The target was a YolD-like family protein from Bacillota, possibly a single domain of it. Its site was a helical surface flanked by a loop and short stretches of strand, and the binder was a nanobody of 125 residues.

Target sequence: MKEEDRGMKKWAPYKSLIEQGAALNKLRYQKNKIEKPKISNERAEEINSILSFYDNETLAIKYFKDGYLYWIEGKLDKIDPLFKCLEINKHTIAFKDIIEVIKK

Starting nanobody: QVQLVESGGGSVQAGGSLRLSCAASGYTSSLDVLGWFRQAPGKEREGVAALNTVFGGTYYADSVKGRFTVSLDNAKNTVYLQMNSLKPEDTALYYCAASTNALVSLDNPSKWDYWGQGTQVTVSA

Backbone model:
Amino acid sequence: MKEEDRGMKKWAPYKSLIEQGAALNKLRYQKNKIEKPKISNERAEEINSILSFYDNETLAIKYFKDGYLYWIEGKLDKIDPLFKCLEINKHTIAFKDIIEVIKK
Amino acid sequence: QVQLVESGGGSVQAGGSLRLSCAASGYTSSLDVLGWFRQAPGKEREGVAALNTVFGGTYYADSVKGRFTVSLDNAKNTVYLQMNSLKPEDTALYYCAASTNALVSLDNPSKWDYWGQGTQVTVSA
């Protein structure tokens, strides 16, 4: 705090600085979030085709999670049409969160 | 008990437009894909248009691309088929269909779970 350094020493300045840094990182994380991208009909058809006819190929999958986009690569361990998700490298990704799928 | 109720069928002249509606009710699981099939006399049932609520895409038969538009009103759980520039070959019984499997397609009618009774569309020359 601003008035802080002239007459009042931080009784836990080391801890207080860490707490301020964590708060700023949390604010930056929240501010940088994006909305889930809309995907084109062509992209959606391609994703559906790749998953429907999956034949143990290696995939690169772009997915949305909590305001951010990520890539993951691997073979699918499971495709679950009932629960609408897939498993890849021990990650579970909901179909609704898939943005892009590329065959490798 | 899932129920699909079609409406909006009728007769029009070639070049005209119709809008089909399908109200969905009675489902306990989300309907992942909603769409339209059609069957003309003496022909096999064919896929026309579908909307996938999981992947967000819309799908059309080549014969109707650019003329037909499928859309969904989530608040009313009603799927629409806007049919423009109608041709005599569009004459058919049109069925609303839905599935709880996000991976179904227009190419495989047998995998779709729920079907309406159909509404007739007749396009005169």

Residues are numbered sequentially along each chain, not by an antibody convention. Every structure and every effect on binding came from computation, and none from experiment. Each variant was built on the best design so far, the working design, and compared with it. At the outset, the nanobody had no reliable modelled position on the target.

The first variant, carrying Ser30→Asp + Thr58→Val + Thr100→Ala, was predicted to bind about as well as the starting design. These substitutions touched CDR1, CDR2 and CDR3 respectively, adding a negative charge and removing hydroxyl groups. The placement stayed uncertain, and none was kept.

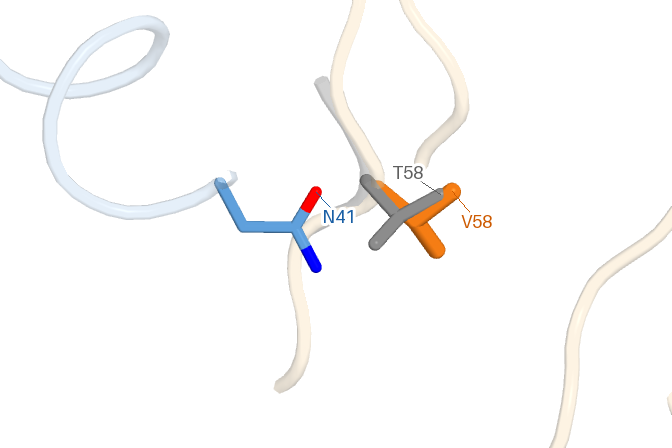
Thr58→Val near target Asn41, with the old side chain gray, the new one orange and target residues blue. Here and below, any dashes link polar atoms that lie close in one sampled model; a bond that most other predictions lack is treated as absent in the text.

Consider Leu103→Trp, in CDR3. Relative to the working design, predicted affinity was lowered. A branched aliphatic side chain had become a much larger aromatic one, but with neither complex reliably placed, no contact could be blamed.

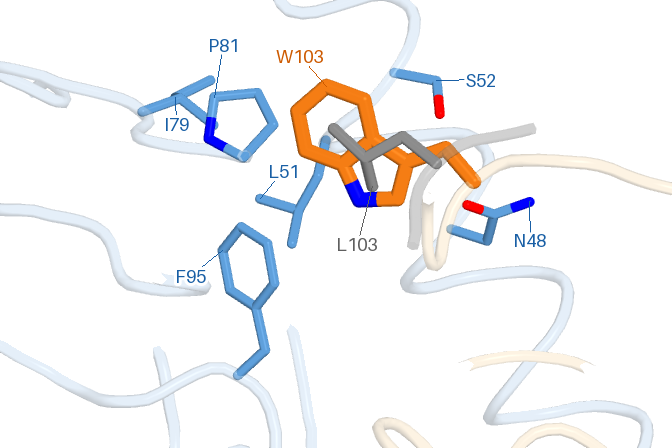
Leu103→Trp with target Asn48, Leu51, Ser52, Ile79, Pro81 and Phe95.

Introducing Trp112→Tyr, also in CDR3, left the computed affinity about the same. The tyrosine made no consistent contact with the target, and tryptophan was retained.

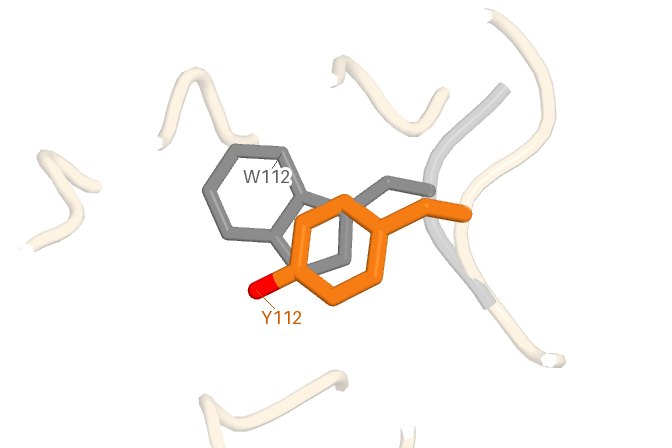
Trp112→Tyr, with no target residue close enough to be drawn.

The next substitution was Leu103→Asp, and the predicted outcome was a decline in binding. It put a short, charged side chain in place of a hydrophobic one. Again, the models were too uncertain to supply a structural reason.

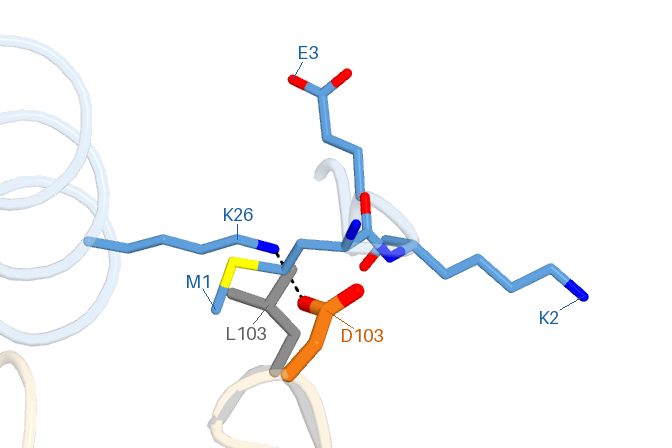
Leu103→Asp, with the old binder laid onto the new pose, near target Met1, Lys2, Glu3 and Lys26.

Ser105→Val, in CDR3, gave a predicted improvement on the working design. The nanobody now took up a defined position, with Val105 resting against target Asn48 and Phe53. Valine is nonpolar where serine carries a hydroxyl, and it plausibly made a better neighbour for the aromatic ring. This variant became the working design.

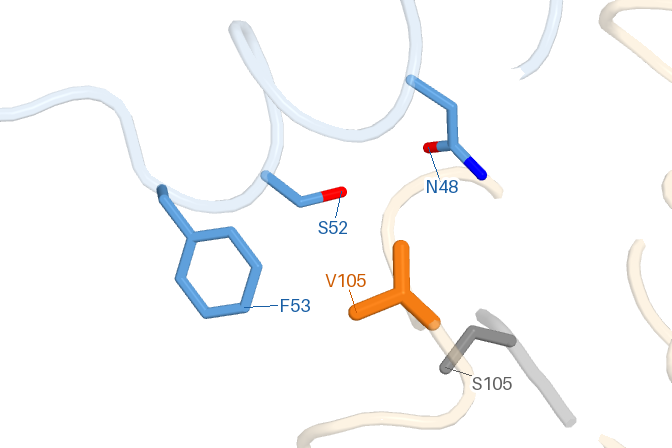
Ser105→Val with target Asn48, Ser52 and Phe53.

Carrying Leu103→Phe, the binder was predicted to fall far short of that design. Leu103 had nestled against target Leu51, Ser52 and Phe95, while its backbone hydrogen-bonded to Ser52. With phenylalanine, the complex lost its defined arrangement. A rigid ring may have fitted poorly in a space that suited leucine.

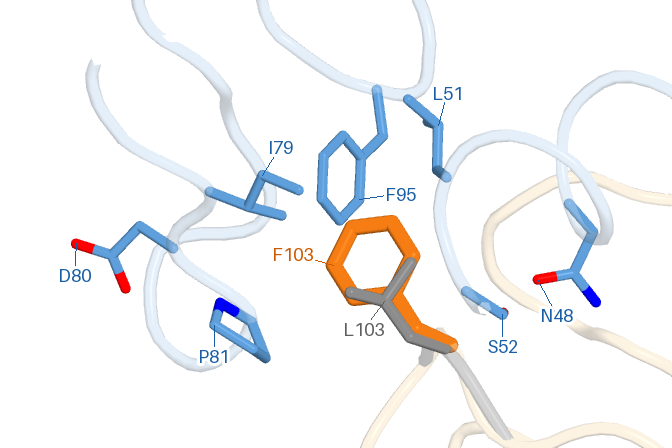
Leu103→Phe laid onto the earlier design's pose, with target Asn48, Leu51, Ser52, Ile79, Asp80, Pro81 and Phe95.

Consider Lys111→Arg, in CDR3. Predicted affinity was neither raised nor lowered. Both side chains are long and positively charged, and each only grazed target Ser52, so little changed at the interface. The working design kept its lysine.

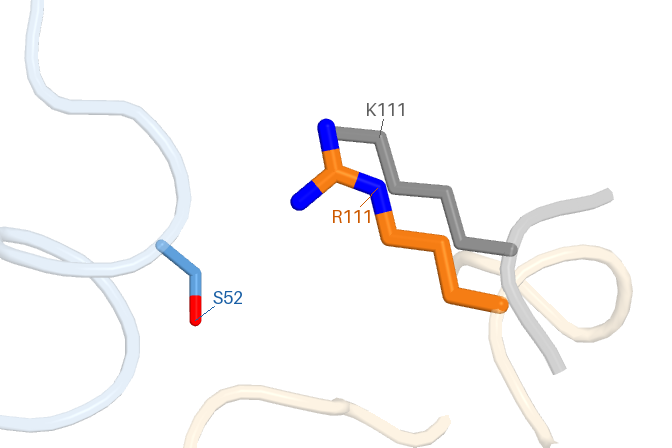
Lys111→Arg beside target Ser52.

Introducing Gly57→Ala + Val104→Thr + Lys111→Arg raised the modelled affinity. In CDR2, Gly57 had only brushed target Asn41 and Ala44, whereas the methyl group of Ala57 sat against Ala44. In CDR3, Val104 had lightly touched target Asn48 and Ser52; Thr104 kept only the light contact with Asn48, and Arg111 had no lasting contact. Meanwhile, binder Tyr59 gave up its packing on target Ala44 and gained a hydrogen bond to Asn48.

Filling a small gap with alanine was a plausible explanation, and arginine alone had made no difference, but the contributions could not be separated. All three substitutions were carried forward.

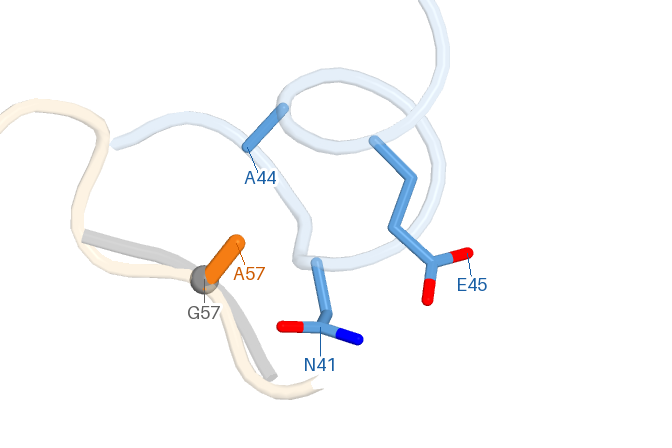
Gly57→Ala with target Asn41, Ala44 and Glu45.

The binder then received Thr58→Phe + Tyr59→Ser + Ala102→Trp, and the predicted result was a steep decline. In CDR2, Thr58 had hydrogen-bonded to target Asn41 through both backbone and side chain, and Tyr59 had lain against Glu45 while bonding to Asn48. In CDR3, Ala102 had contacted target Phe95. The variant had no dependable placement. Losing the threonine hydroxyl, removing the tyrosine ring or crowding the alanine's position could each have contributed.

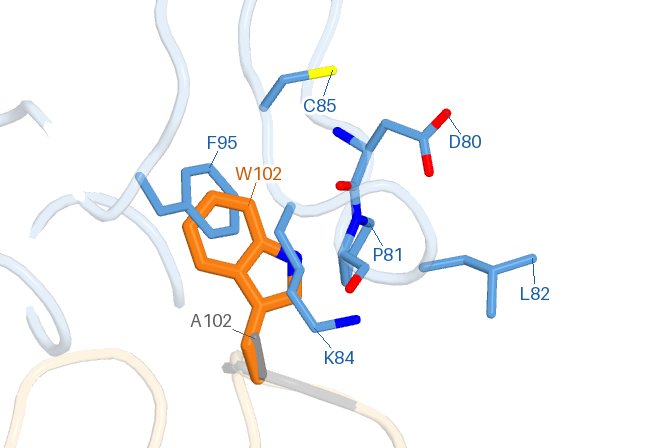
Ala102→Trp laid onto the earlier design's pose, with target Asp80, Pro81, Leu82, Lys84, Cys85 and Phe95.

Ser30→Tyr, in CDR1, brought no predicted change from the working design. Serine had made only glancing contact with target Lys84, and tyrosine found no regular partner. The position appeared peripheral, and serine stayed.

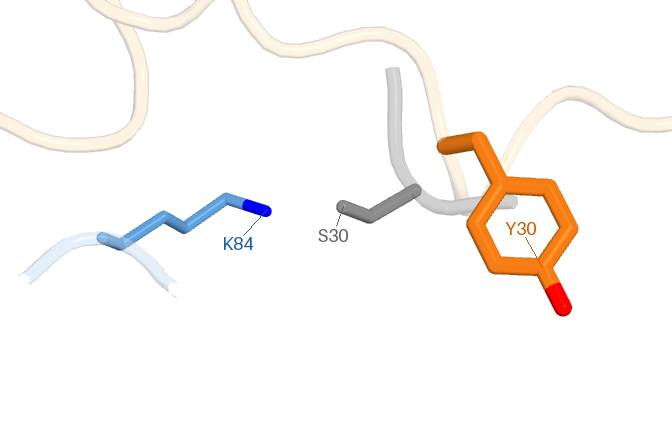
Ser30→Tyr near target Lys84.

Carrying Leu103→Phe, now on the updated background, the binder was predicted to underperform the working design. This time the complex stayed defined. Phenylalanine kept leucine's contacts with target Leu51, Ser52, Pro81 and Phe95 and also reached Ile79. However, the backbone hydrogen bond to Ser52 disappeared, and binder Asn101 lost its contact with Pro81. The ring probably displaced the loop, showing how a side chain can touch more of the target yet fit less well.

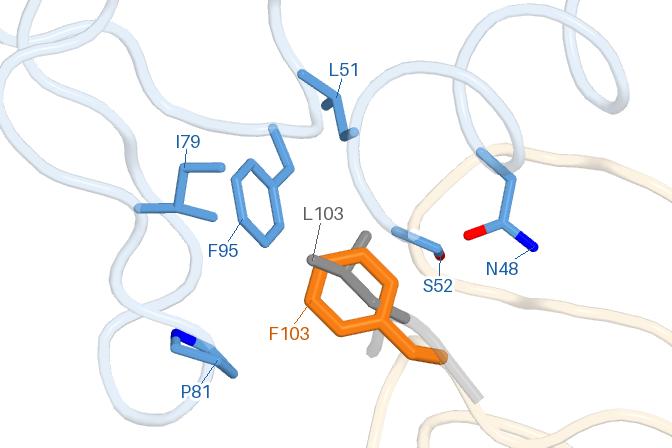
Leu103→Phe with target Asn48, Leu51, Ser52, Ile79, Pro81 and Phe95.

Consider Val54→Asn + Leu103→Asp + Val105→Pro. Computed affinity was sharply lowered, and the binder no longer settled in one place. Val54, in CDR2, had lain against target Lys84 and Phe95, Leu103 had occupied the largely hydrophobic patch beside it, and Val105 had skimmed Asn48 and Ser52. Polar or charged groups are costly to bury against nonpolar surfaces, and proline restricts the backbone. Any of these might have mattered, although aspartate at 103 had already been unfavorable alone.

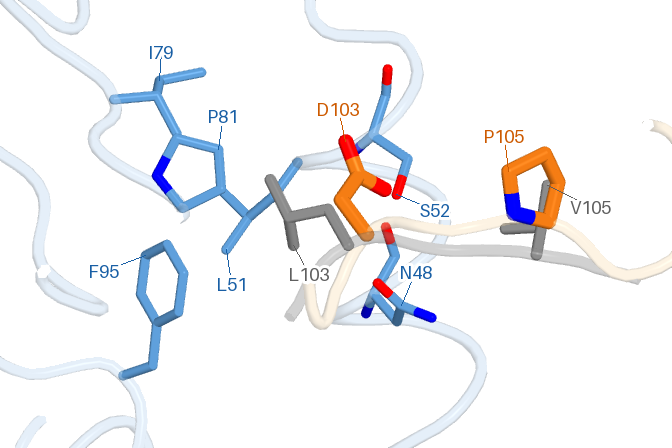
Leu103→Asp and Val105→Pro laid onto the earlier design's pose, with target Asn48, Leu51, Ser52, Ile79, Pro81 and Phe95.

Introducing Ala102→Leu greatly lowered the predicted affinity. Alanine's methyl group had sat against target Phe95, whereas the leucine variant could not be placed with confidence. Both residues are nonpolar, so size was the likely problem. That reading also fitted the earlier variant containing tryptophan here.

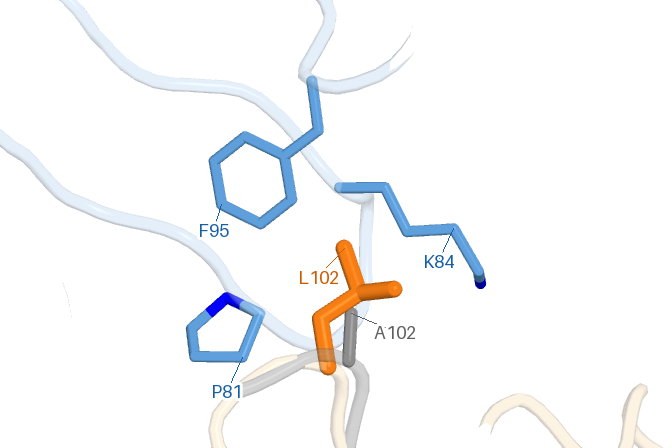
Ala102→Leu laid onto the earlier design's pose, with target Pro81, Lys84 and Phe95.

Another substitution, Asp32→Phe, was made in CDR1, and predicted binding declined. Aspartate had formed a salt bridge with target Lys84. Phenylalanine still lay against that lysine but could not pair with its charge. A new hydrogen bond between the backbones of binder Ala102 and target Pro81 apparently did not make up the loss.

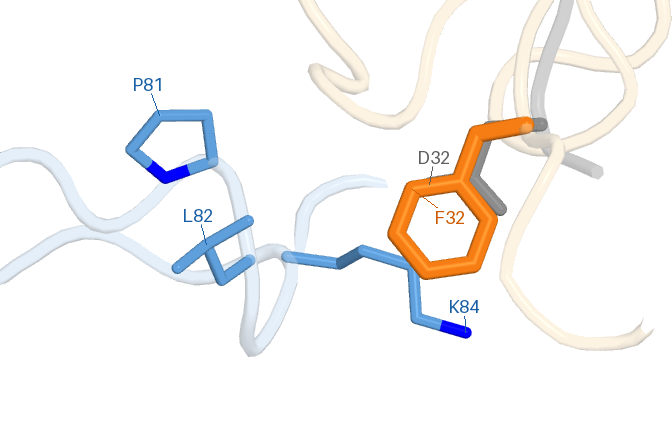
Asp32→Phe with target Pro81, Leu82 and Lys84.

Tyr59→Phe gave a large predicted improvement on the working design. Removing the hydroxyl ended this residue's hydrogen bond to target Asn48, but the ring kept its contact with Glu45 and now lay against Asn48 too. Binder Asn52 gained both a hydrogen bond and packing with Asn48, and Val105 closed against the same residue. The hydroxyl may have stood in the way of a better arrangement, so a hydrogen bond was not necessarily worth preserving. Phe59 joined the working design.

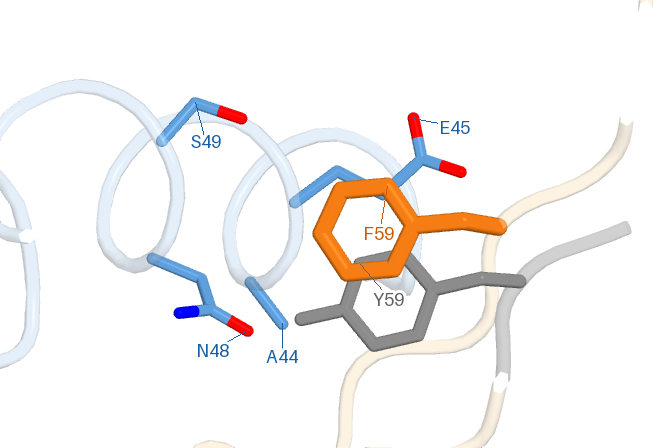
Tyr59→Phe with target Ala44, Glu45, Asn48 and Ser49.

With Trp112→Phe, the binder was predicted to outperform the working design. Neither residue contacted the target consistently, so the contacts did not explain the gain. An indirect effect on CDR3 was possible, although tyrosine here had made no difference in the starting design. Phe112 was carried forward.

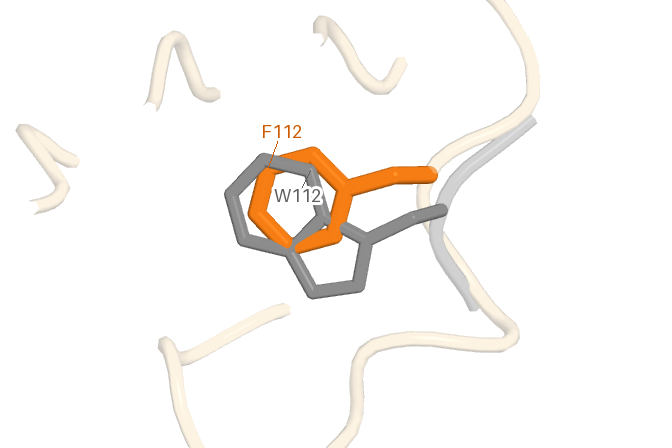
Trp112→Phe, with no target residue within drawing range.

Consider Asn101→Trp, in CDR3. Relative to the working design, predicted affinity was greatly lowered. Tryptophan rested on target Pro81, as asparagine had, and binder Ala102 gained packing and a backbone hydrogen bond with that proline. Elsewhere, binder Asn52 lost its packing against target Asn48, and Val105 lost contact with both Asn48 and Phe53. The bulky ring seemed to favor the target's loop at the expense of its helix, and Asn101 was retained.

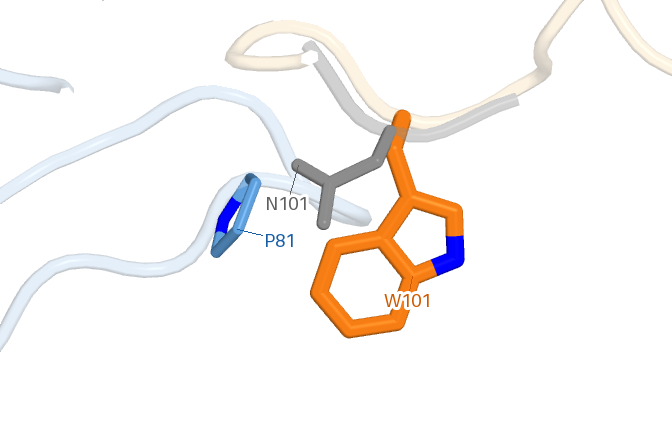
Asn101→Trp beside target Pro81.

The best design overall therefore carried Gly57→Ala + Tyr59→Phe + Val104→Thr + Ser105→Val + Lys111→Arg + Trp112→Phe. It was predicted to bind far better than the starting nanobody, with a confidently modelled interface.

Final nanobody: QVQLVESGGGSVQAGGSLRLSCAASGYTSSLDVLGWFRQAPGKEREGVAALNTVFGATFYADSVKGRFTVSLDNAKNTVYLQMNSLKPEDTALYYCAASTNALTVLDNPSRFDYWGQGTQVTVSA

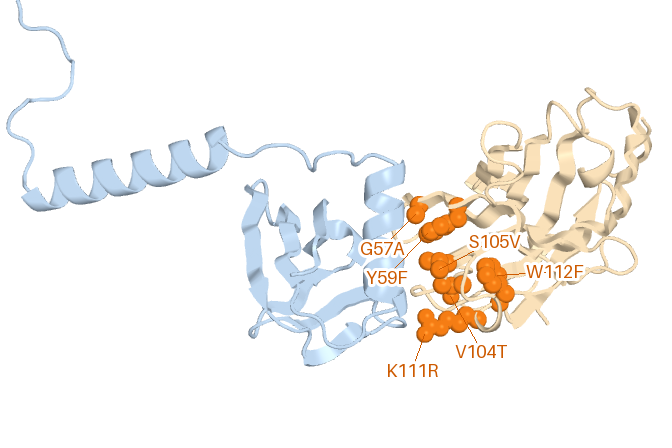
The whole final complex, with the target pale blue, the binder pale orange and side chains that differ from the start as orange spheres.

Taken together, the predictions favored a close nonpolar fit around target Leu51 and Phe95. Binder Leu103 was central, reaching those residues as well as Ile79 and Pro81 and hydrogen-bonding through its backbone to Ser52. It did better than aromatic or charged replacements. Beside it, position 102 favored a small alanine, and position 101 favored asparagine over tryptophan. Binder Val54 and Phe55 also covered Phe95, although neither was varied alone.

Along the target's helix, the models favored phenylalanine at binder position 59 against Glu45 and Asn48, with binder Asn52 supplying the hydrogen bond to Asn48. They preferred valine to serine at 105, facing target Asn48 and Phe53, whose ring also met binder Asp107 and Asn108. Binder Ala57 against Ala44 and Thr58 bonded to Asn41 completed this side, though their individual worth was not isolated. Target Lys84 was best served by a negative partner, binder Asp32. Away from the contacts, phenylalanine was preferred to tryptophan at 112, while the substitutions tried at 30 and 111 mattered little alone.

The predictions argued against extra bulk at binder positions 101 to 103, charge at 103, loss of the salt bridge to Lys84, and new contacts gained at the cost of the fit around target Asn48, Ser52 and Phe53.